# Side-chain requirements for an antibody Fv against a putative chaperone

This site on a putative chaperone poses a mixed chemical problem. Its helices display leucine, methionine, isoleucine and tyrosine close to an aspartate and several basic residues, so a binder has to cover nonpolar surface while accommodating charges of both signs.

Target sequence: MGVLQGLTAMYAITIYYDGTRNFQNIRPEYVEPVKKLAGEEYEDTTILNALNKKYITQQEFDETMAYKEAAAAQPQA

Starting Fv: VH: QVQLVQSGAEVKKPGASVKVSCKASGYDLANLRIHWVRQAPGQGLEWMGYIRADANMIKYNEKFRGKATMTSDTSASTAYMELSSLRSDDTAVYYCARLVTNANEEDYWGQGTTVTVSS VL: DIVMTQSPSTLSASVGDRVTITCKASQDIEEELAWYQQKPGKAPKLLISDASSLQSGVPSRFSGSGSGTEFTLTISSLQPDDFATYFCQQYVTLKITFGQGTKLEIK

The two are predicted to dock like this:
């Protein structure tokens, strides 16, 4: 109820692809949903590029990769 | 500094097609999300879709699906929009633009391409 | 789709007037809203993003406010250069929509 899915996707794009937002300048309730979306939907190379360009911190990278690993472990329906 | 320069005005007959170009300079086109926006005479702005070549992302406004085809040639730093099966109500100015997603960005607009469809 | 509805459609005003233009979103867009100025024959010019953040080089007489579904653009003391058409635009999603425009005319 507290987050808009469209805005979550826009924040993810602006943080990981564009570098024009960061996790400190978005609404706090979006921080984890954004990392989850990126981990689940983005390629490893996209997330790594965001780290290398310093769009995200090492801790934020690790947390994003944790979501990716969790998604890879989910059973298929 | 990003600069978007569009191809010149076109006059077409109904049933024809037109391909509008948008050349980016001062930035790598592959890293730009290029939006296409139309404006019919005396009317407002209408979003048609975007293309982002580096992510292979293309999104169309449903209204223009089948009418508009967006492509790009990153080696020529140029985005394209083709309009097919032209009708008189496709008469408009067509803009390419980089639109903002937050206050830390600047927008960039092409000068517009007038497409006139008349019998 | 998120529909953006502007009011009024046309506004007549004099130099020095304070004017307000309203933009309503059909659903919650938080603060993901931009305002543009457009003069005849020209591409739109961005004035405000994130509902209230003034773009570089835009005069301070322009201001924006609002969040959620209702937004306003205010010009505190109208100048001759301000007679133009104004559009709001949401970017809460990748599917962009614009308001229908407000034409600001000299009285």

Binder residues carry the prefix H: (heavy chain) or L: (light chain), and target residues carry none. Numbering is sequential along each chain. All structures and changes in binding come from calculation, not experiment. Each mutant is compared with the parent, the best design up to that point.

## 1. L:E30D

L:E30D leaves predicted binding unchanged, and the parent is retained. In CDR-L1, glutamate packs against L4 and L7, pairs with R27 and hydrogen-bonds to Y30. The shorter aspartate keeps L7 and the salt bridge but gives up Y30 and L4. L:D28 takes over the L4 contact, which may compensate.

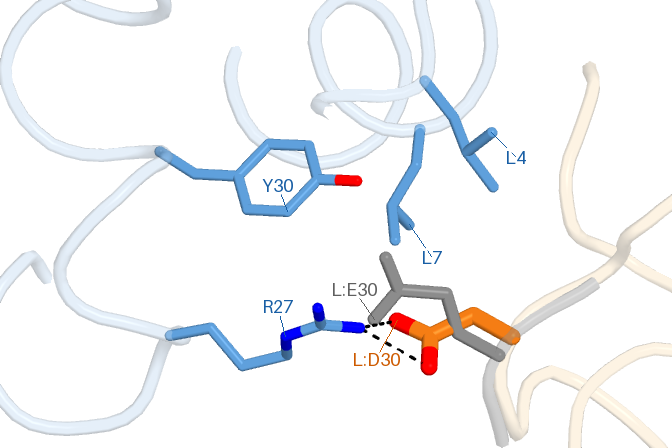
L:E30D beside L4, L7, R27 and Y30, with the old side chain gray, the new one orange and target residues blue. These views use one predicted model apiece and draw its polar contacts as dashes; the discussion ignores those that don't recur across predictions.

## 2. H:T101D

H:T101D is predicted to be deleterious. This CDR-H3 threonine rests against M10 and T14, and the mutant cannot be placed reliably. A carboxylate is probably costly to bury against these uncharged helical residues.

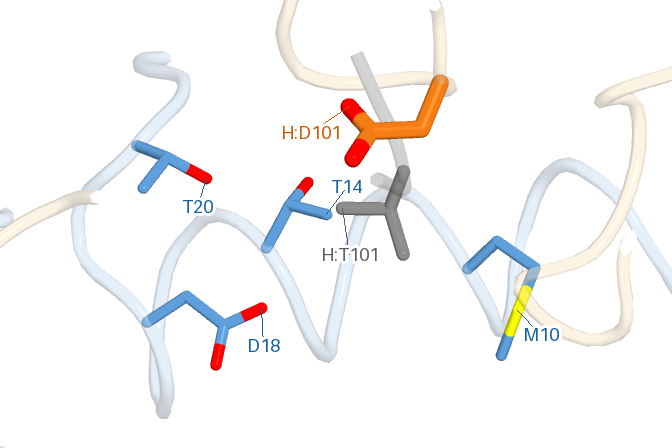
H:T101D with M10, T14, D18 and T20.

## 3. H:R52K

With H:R52K, predicted affinity rises, and the mutant becomes the parent. Lysine preserves the CDR-H2 salt bridge to D18 and also packs against that residue. Nearby, H:M57 gains contact with Y17, although H:E105 loses its hydrogen bond to T20. The slimmer cation may let the loop fit more closely.

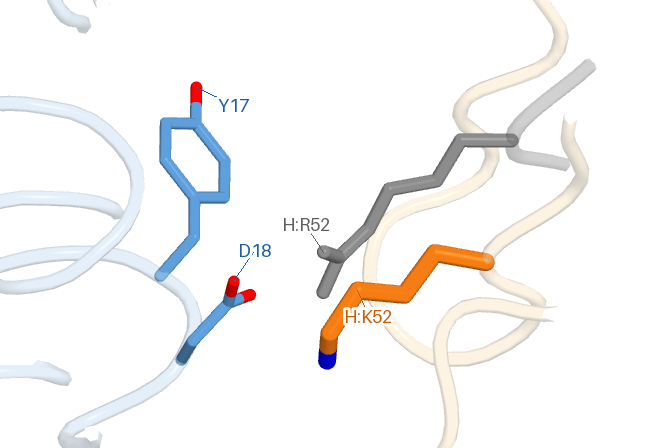
H:R52K beside Y17 and D18.

## 4. H:R33K, L:E30W

Combining H:R33K with L:E30W makes predicted binding much weaker. In the parent, H:R33 of CDR-H1 pairs with D18, while L:E30 engages R27 and Y30. No dependable model of the mutant emerges, and disturbance of either salt bridge could be responsible.

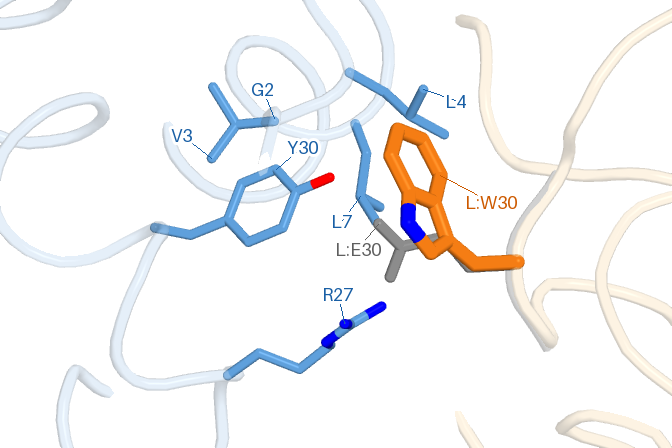
L:E30W overlaid on the parent's pose, near L4, L7, R27 and Y30.

## 5. H:R33I, H:T101Y, L:L94E

The set H:R33I, H:T101Y and L:L94E is disfavored by the calculation. It removes a cation from D18, adds bulk beside M10 and T14, and puts a charge where the CDR-L3 leucine covers M10 and I13. Each is a plausible cost, but the binding geometry is unresolved.

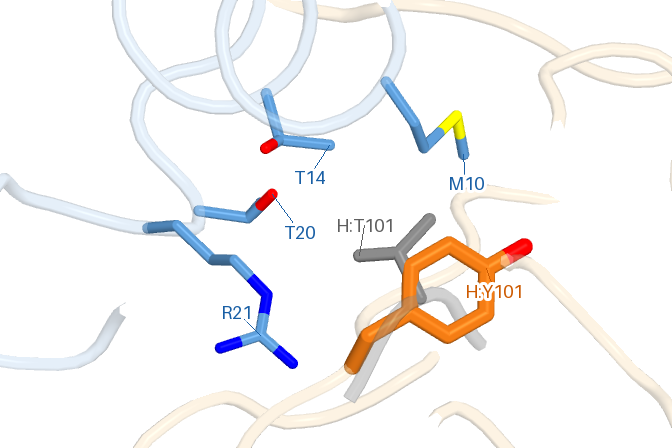
H:T101Y with M10, T14, T20 and R21.

## 6. H:M57I, L:E30I, L:T93S

Predicted binding is reduced by H:M57I, L:E30I and L:T93S together. The parent residues contact Y17, the R27 region and G6, respectively, while the new contacts are uncertain. Isoleucine cannot reproduce the salt bridge or hydrogen bond of L:E30, though altered packing at the other positions may also matter.

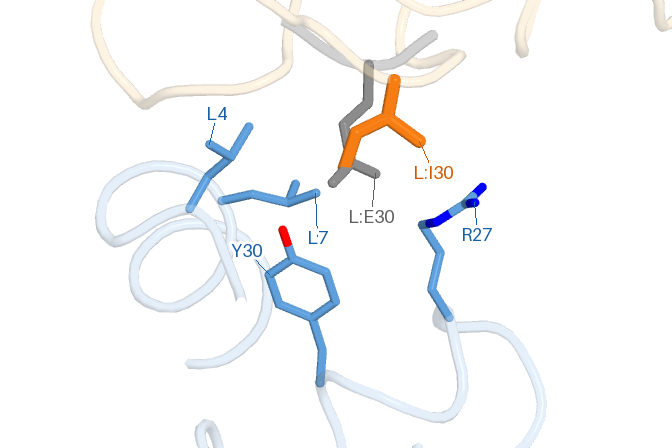
L:E30I with L4, L7, R27 and Y30.

## 7. H:M57V, L:D50G, L:T93Y

With H:M57V, L:D50G and L:T93Y, predicted affinity falls. The mutations shorten the side chain on Y17, delete a CDR-L2 carboxylate at the edge of R21 and introduce a ring beside G6. Without a trustworthy structure, lost contact cannot be distinguished from crowding.

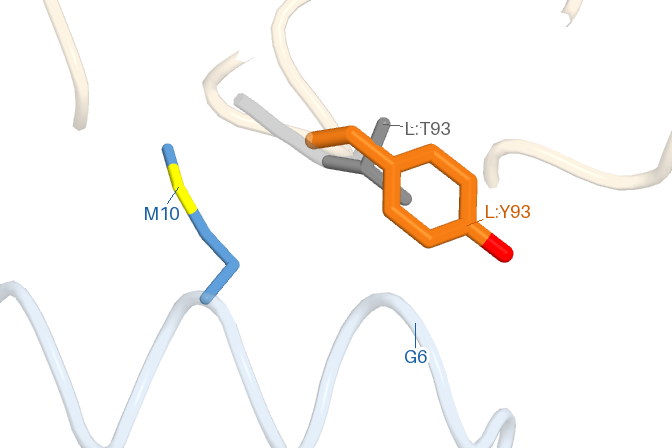
L:T93Y near G6 and M10.

## 8. H:R33K, L:D28N, L:T93S

H:R33K, L:D28N and L:T93S jointly give weaker predicted binding. All are conservative substitutions, affecting the D18 salt bridge, a glancing contact with L4 and packing against G6. The mutant has no well-defined placement, and the three effects are not separated.

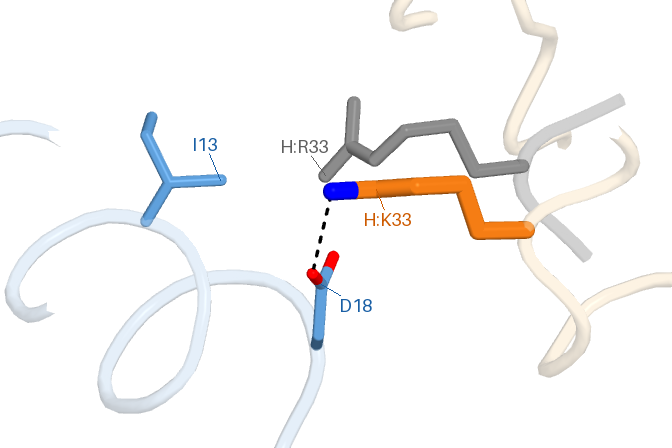
H:R33K with I13 and D18.

## 9. H:N102W, H:E105L

The pair H:N102W and H:E105L is predicted to be strongly deleterious. In the parent's CDR-H3, H:N102 hydrogen-bonds to the T20 backbone and lies against R21, while H:E105 touches T20. The new arrangement is uncertain, but large hydrophobic groups may suit this polar target loop poorly.

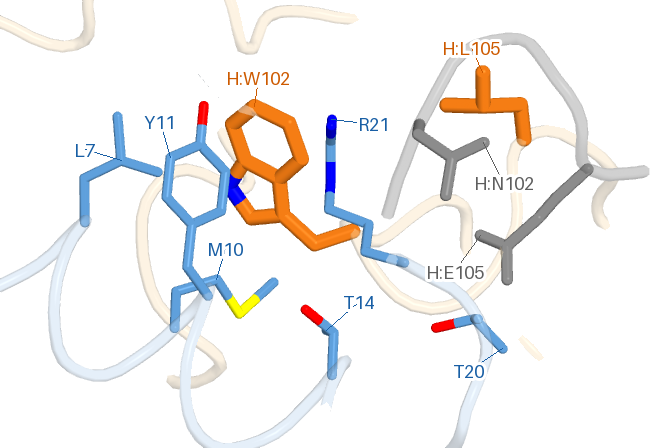
H:N102W and H:E105L overlaid on the parent's pose, with M10, Y11, T20 and R21 among the residues drawn.

## 10. H:A103S, H:E105Q

H:A103S with H:E105Q is predicted to be neutral, so neither is carried forward. Position H:103 makes no persistent target contact in either form, and glutamine lies against T20 as glutamate does, suggesting that this contact needs no charge. A new hydrogen bond from H:N31 to K53 brings no evident advantage.

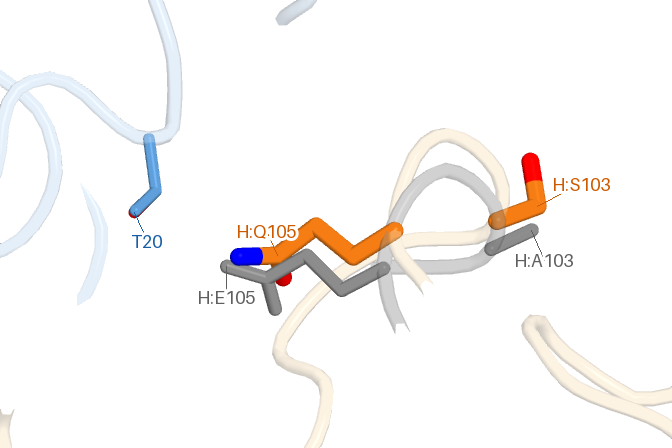
H:E105Q and H:A103S with T20.

## 11. H:R33K

On its own, H:R33K greatly reduces predicted binding. Arginine forms a salt bridge with D18, whereas the lysine mutant yields no reliable complex. Positive charge alone thus appears insufficient, and the reach and hydrogen-bonding geometry of the guanidinium probably matter. The same exchange is favored at H:52, which faces the same aspartate.

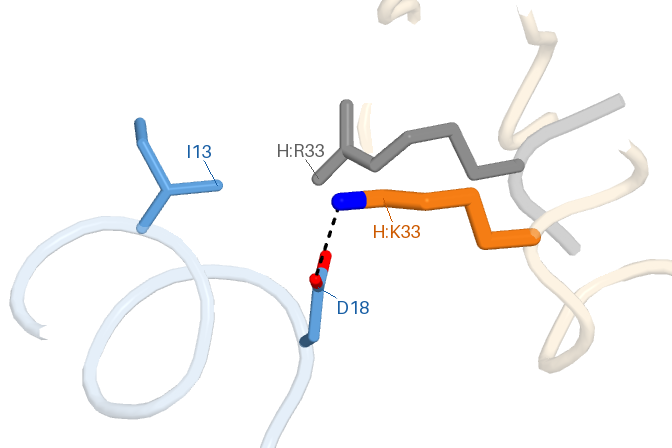
H:R33K beside I13 and D18.

## 12. H:N31E, L:E32Y

Predicted binding is stronger with H:N31E and L:E32Y, and both enter the parent. In CDR-L1, tyrosine keeps the L7 contact and trades the R21 salt bridge for packing and a hydrogen bond with Y11. Position H:31 in CDR-H1 only grazes K53 before and after. H:T101 gains a hydrogen bond to T20 but leaves M10. Engaging Y11 is a plausible benefit, though neither mutation is tested alone.

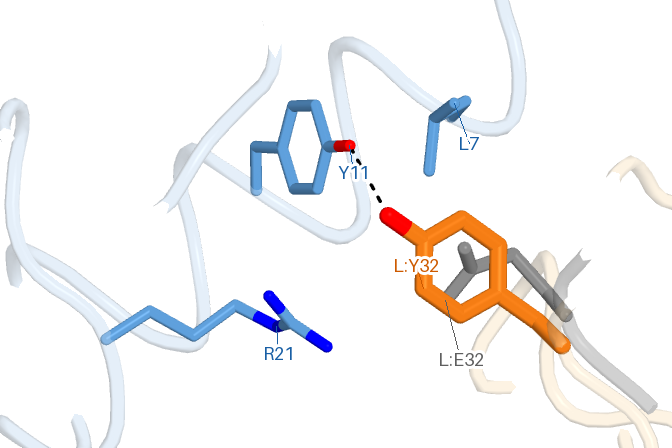
L:E32Y with L7, Y11 and R21.

## 13. H:R33M, H:R98Y

H:R33M with H:R98Y lowers predicted affinity. Methionine forfeits the D18 salt bridge and merely brushes I13, while tyrosine in CDR-H3 loses a marginal contact with T20. The Fv shifts: H:K52 and H:M57 now pack against I13 instead of D18 and Y17. This is consistent with H:R33 helping to hold the heavy chain in register.

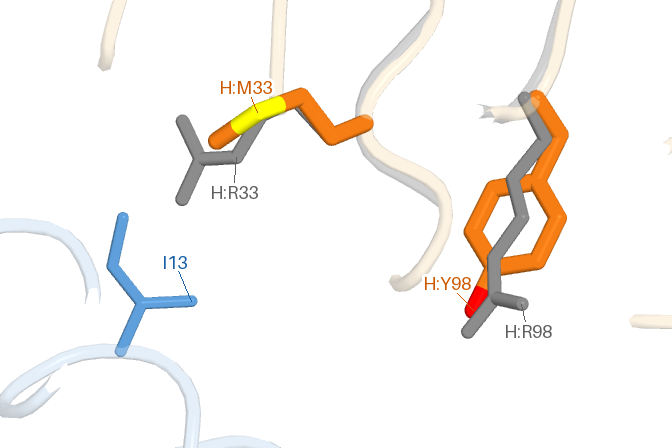
H:R33M and H:R98Y with I13, the parent overlaid on the mutant's pose.

## 14. H:E105Q, L:Y32E, L:Y91A

The combination H:E105Q, L:Y32E and L:Y91A is favored by the calculation and becomes the parent. The restored L:E32 keeps the L7 and Y11 contacts, including the hydrogen bond, while reaching M10 and pairing with R21. R21 also gains a salt bridge from L:D50 and a hydrogen bond from H:T101, which releases T14 and T20.

H:Q105 still lies against T20, and L:91 remains at the fringe of M10. Removing the L:Y91 ring may give neighboring residues room to gather around R21, but no mutant isolates that effect.

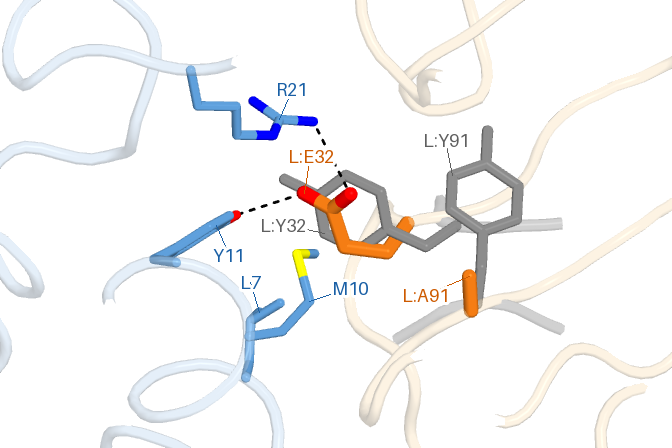
L:Y32E and L:Y91A with L7, M10, Y11 and R21.

## 15. H:E31K, H:N104E

With H:E31K and H:N104E, predicted binding is improved, and both are carried forward. The contacts do not explain why. Lysine loses the salt bridge that H:E31 makes with K53 in this parent, and H:104 in CDR-H3 only skims N25 in either form. Elsewhere, L:D28 gains packing with L4 and H:N102 loses it with R21.

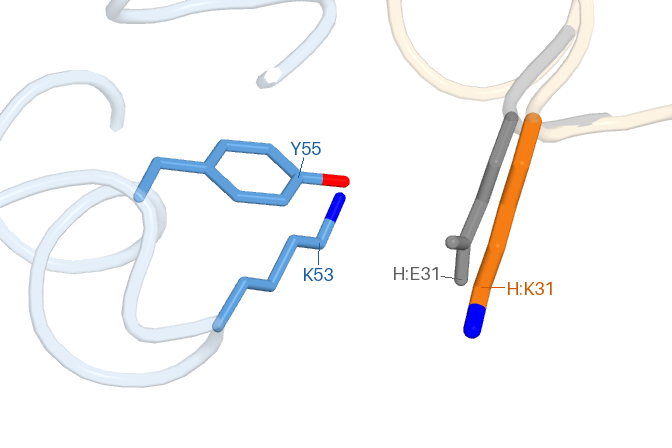
H:E31K with K53 and Y55.

## 16. H:E104Q, H:Q105V, L:D50Q

When H:E104Q, H:Q105V and L:D50Q are combined, predicted affinity falls sharply. Two carboxylates disappear, one near N25 and one paired with R21, and a branched nonpolar residue replaces the glutamine on T20. The complex cannot be modelled with confidence, but poorer charge complementarity is a reasonable inference.

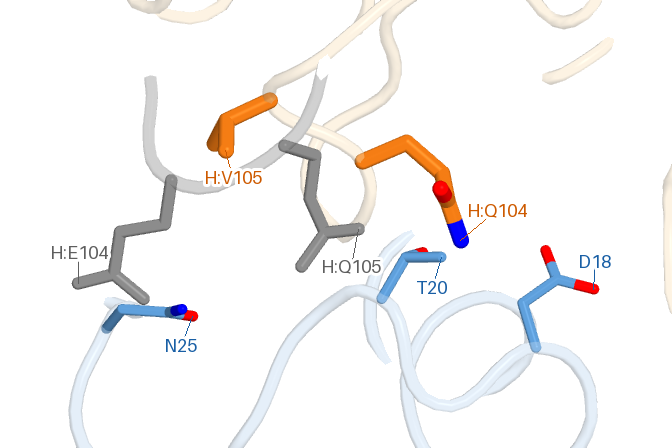
H:E104Q and H:Q105V overlaid on the parent's pose, with D18, T20 and N25.

## 17. H:K31E

The reversion H:K31E leaves predicted binding about the same, and the parent keeps lysine. Glutamate regains the K53 salt bridge as H:D54 loses its own, so K53 appears simply to change partners. This tolerance points indirectly to H:N104E as the useful change in mutant 15.

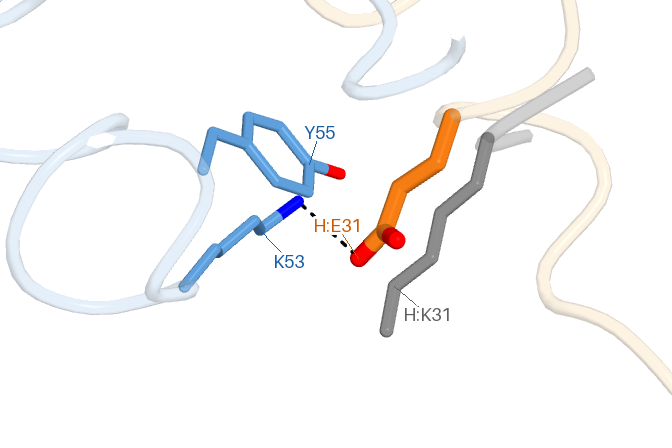
H:K31E with K53 and Y55.

## 18. H:A55E, H:E104D, L:A91K

H:A55E, H:E104D and L:A91K together are strongly disfavored by the calculation. The contacts offer no clear cause: H:E55 in CDR-H2 stays against Y17 and adds a salt bridge to K53, while the other two remain in marginal contact with N25 and M10. A lysine near M10 and the basic R21 could carry a desolvation or repulsion penalty, but this is conjecture.

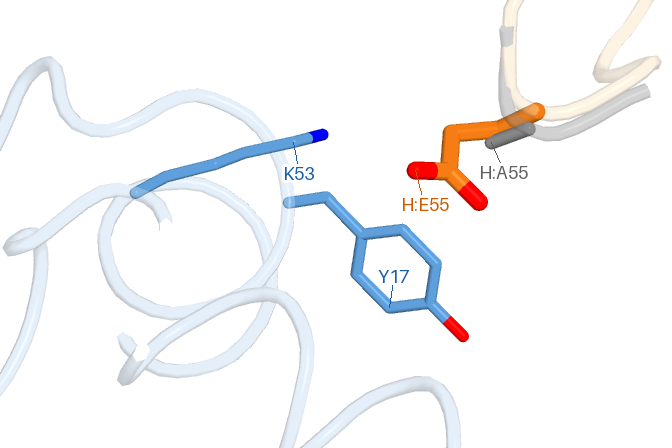
H:A55E with Y17 and K53.

## The preferred design and what the target wants

Mutant 15 is the best design overall, with a confidently modelled interface and much stronger predicted binding than the start. Its net mutations are H:N31K, H:R52K, H:N104E, H:E105Q and L:Y91A.

Final Fv: VH: QVQLVQSGAEVKKPGASVKVSCKASGYDLAKLRIHWVRQAPGQGLEWMGYIKADANMIKYNEKFRGKATMTSDTSASTAYMELSSLRSDDTAVYYCARLVTNAEQEDYWGQGTTVTVSS VL: DIVMTQSPSTLSASVGDRVTITCKASQDIEEELAWYQQKPGKAPKLLISDASSLQSGVPSRFSGSGSGTEFTLTISSLQPDDFATYFCQQAVTLKITFGQGTKLEIK

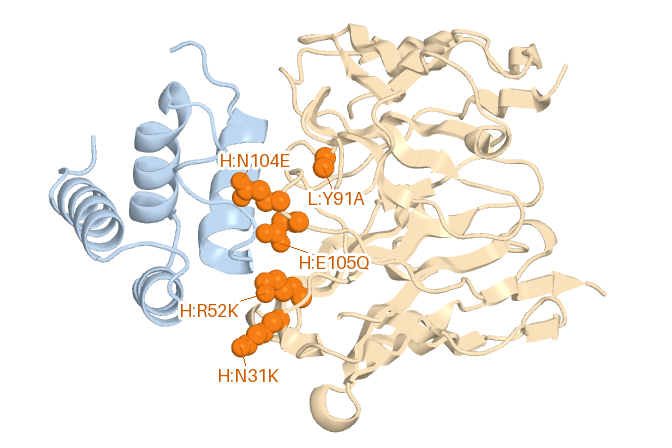
The final complex, with the target pale blue, the binder pale orange and side chains that differ from the start as orange spheres.

The predictions favor two different cations at D18: arginine at H:33 and lysine at H:52. Opposite the target's arginines they favor carboxylates, with L:E32 and L:D50 around R21 and either acid at L:30 facing R27. Tyrosine is a workable alternative at L:32, where it engages Y11.

Uncharged side chains cover much of the helical surface: H:A55 and H:M57 on Y17, H:T101 and L:L94 on M10, and L:V92 and L:T93 around G6 and L7. The predictions also lean toward polar residues at H:102 and H:105, glutamate at H:104 and alanine at L:91, although that evidence comes from combined mutations. H:31 accepts either charge.

The clearest changes to avoid are replacing H:R33, even with lysine, and placing aspartate at H:101. Combinations that strip the acids facing R21 and R27, put hydrophobic groups against T20, or add charge at L:91 or L:94 are also disfavored. An extra modelled salt bridge does not by itself ensure stronger predicted binding.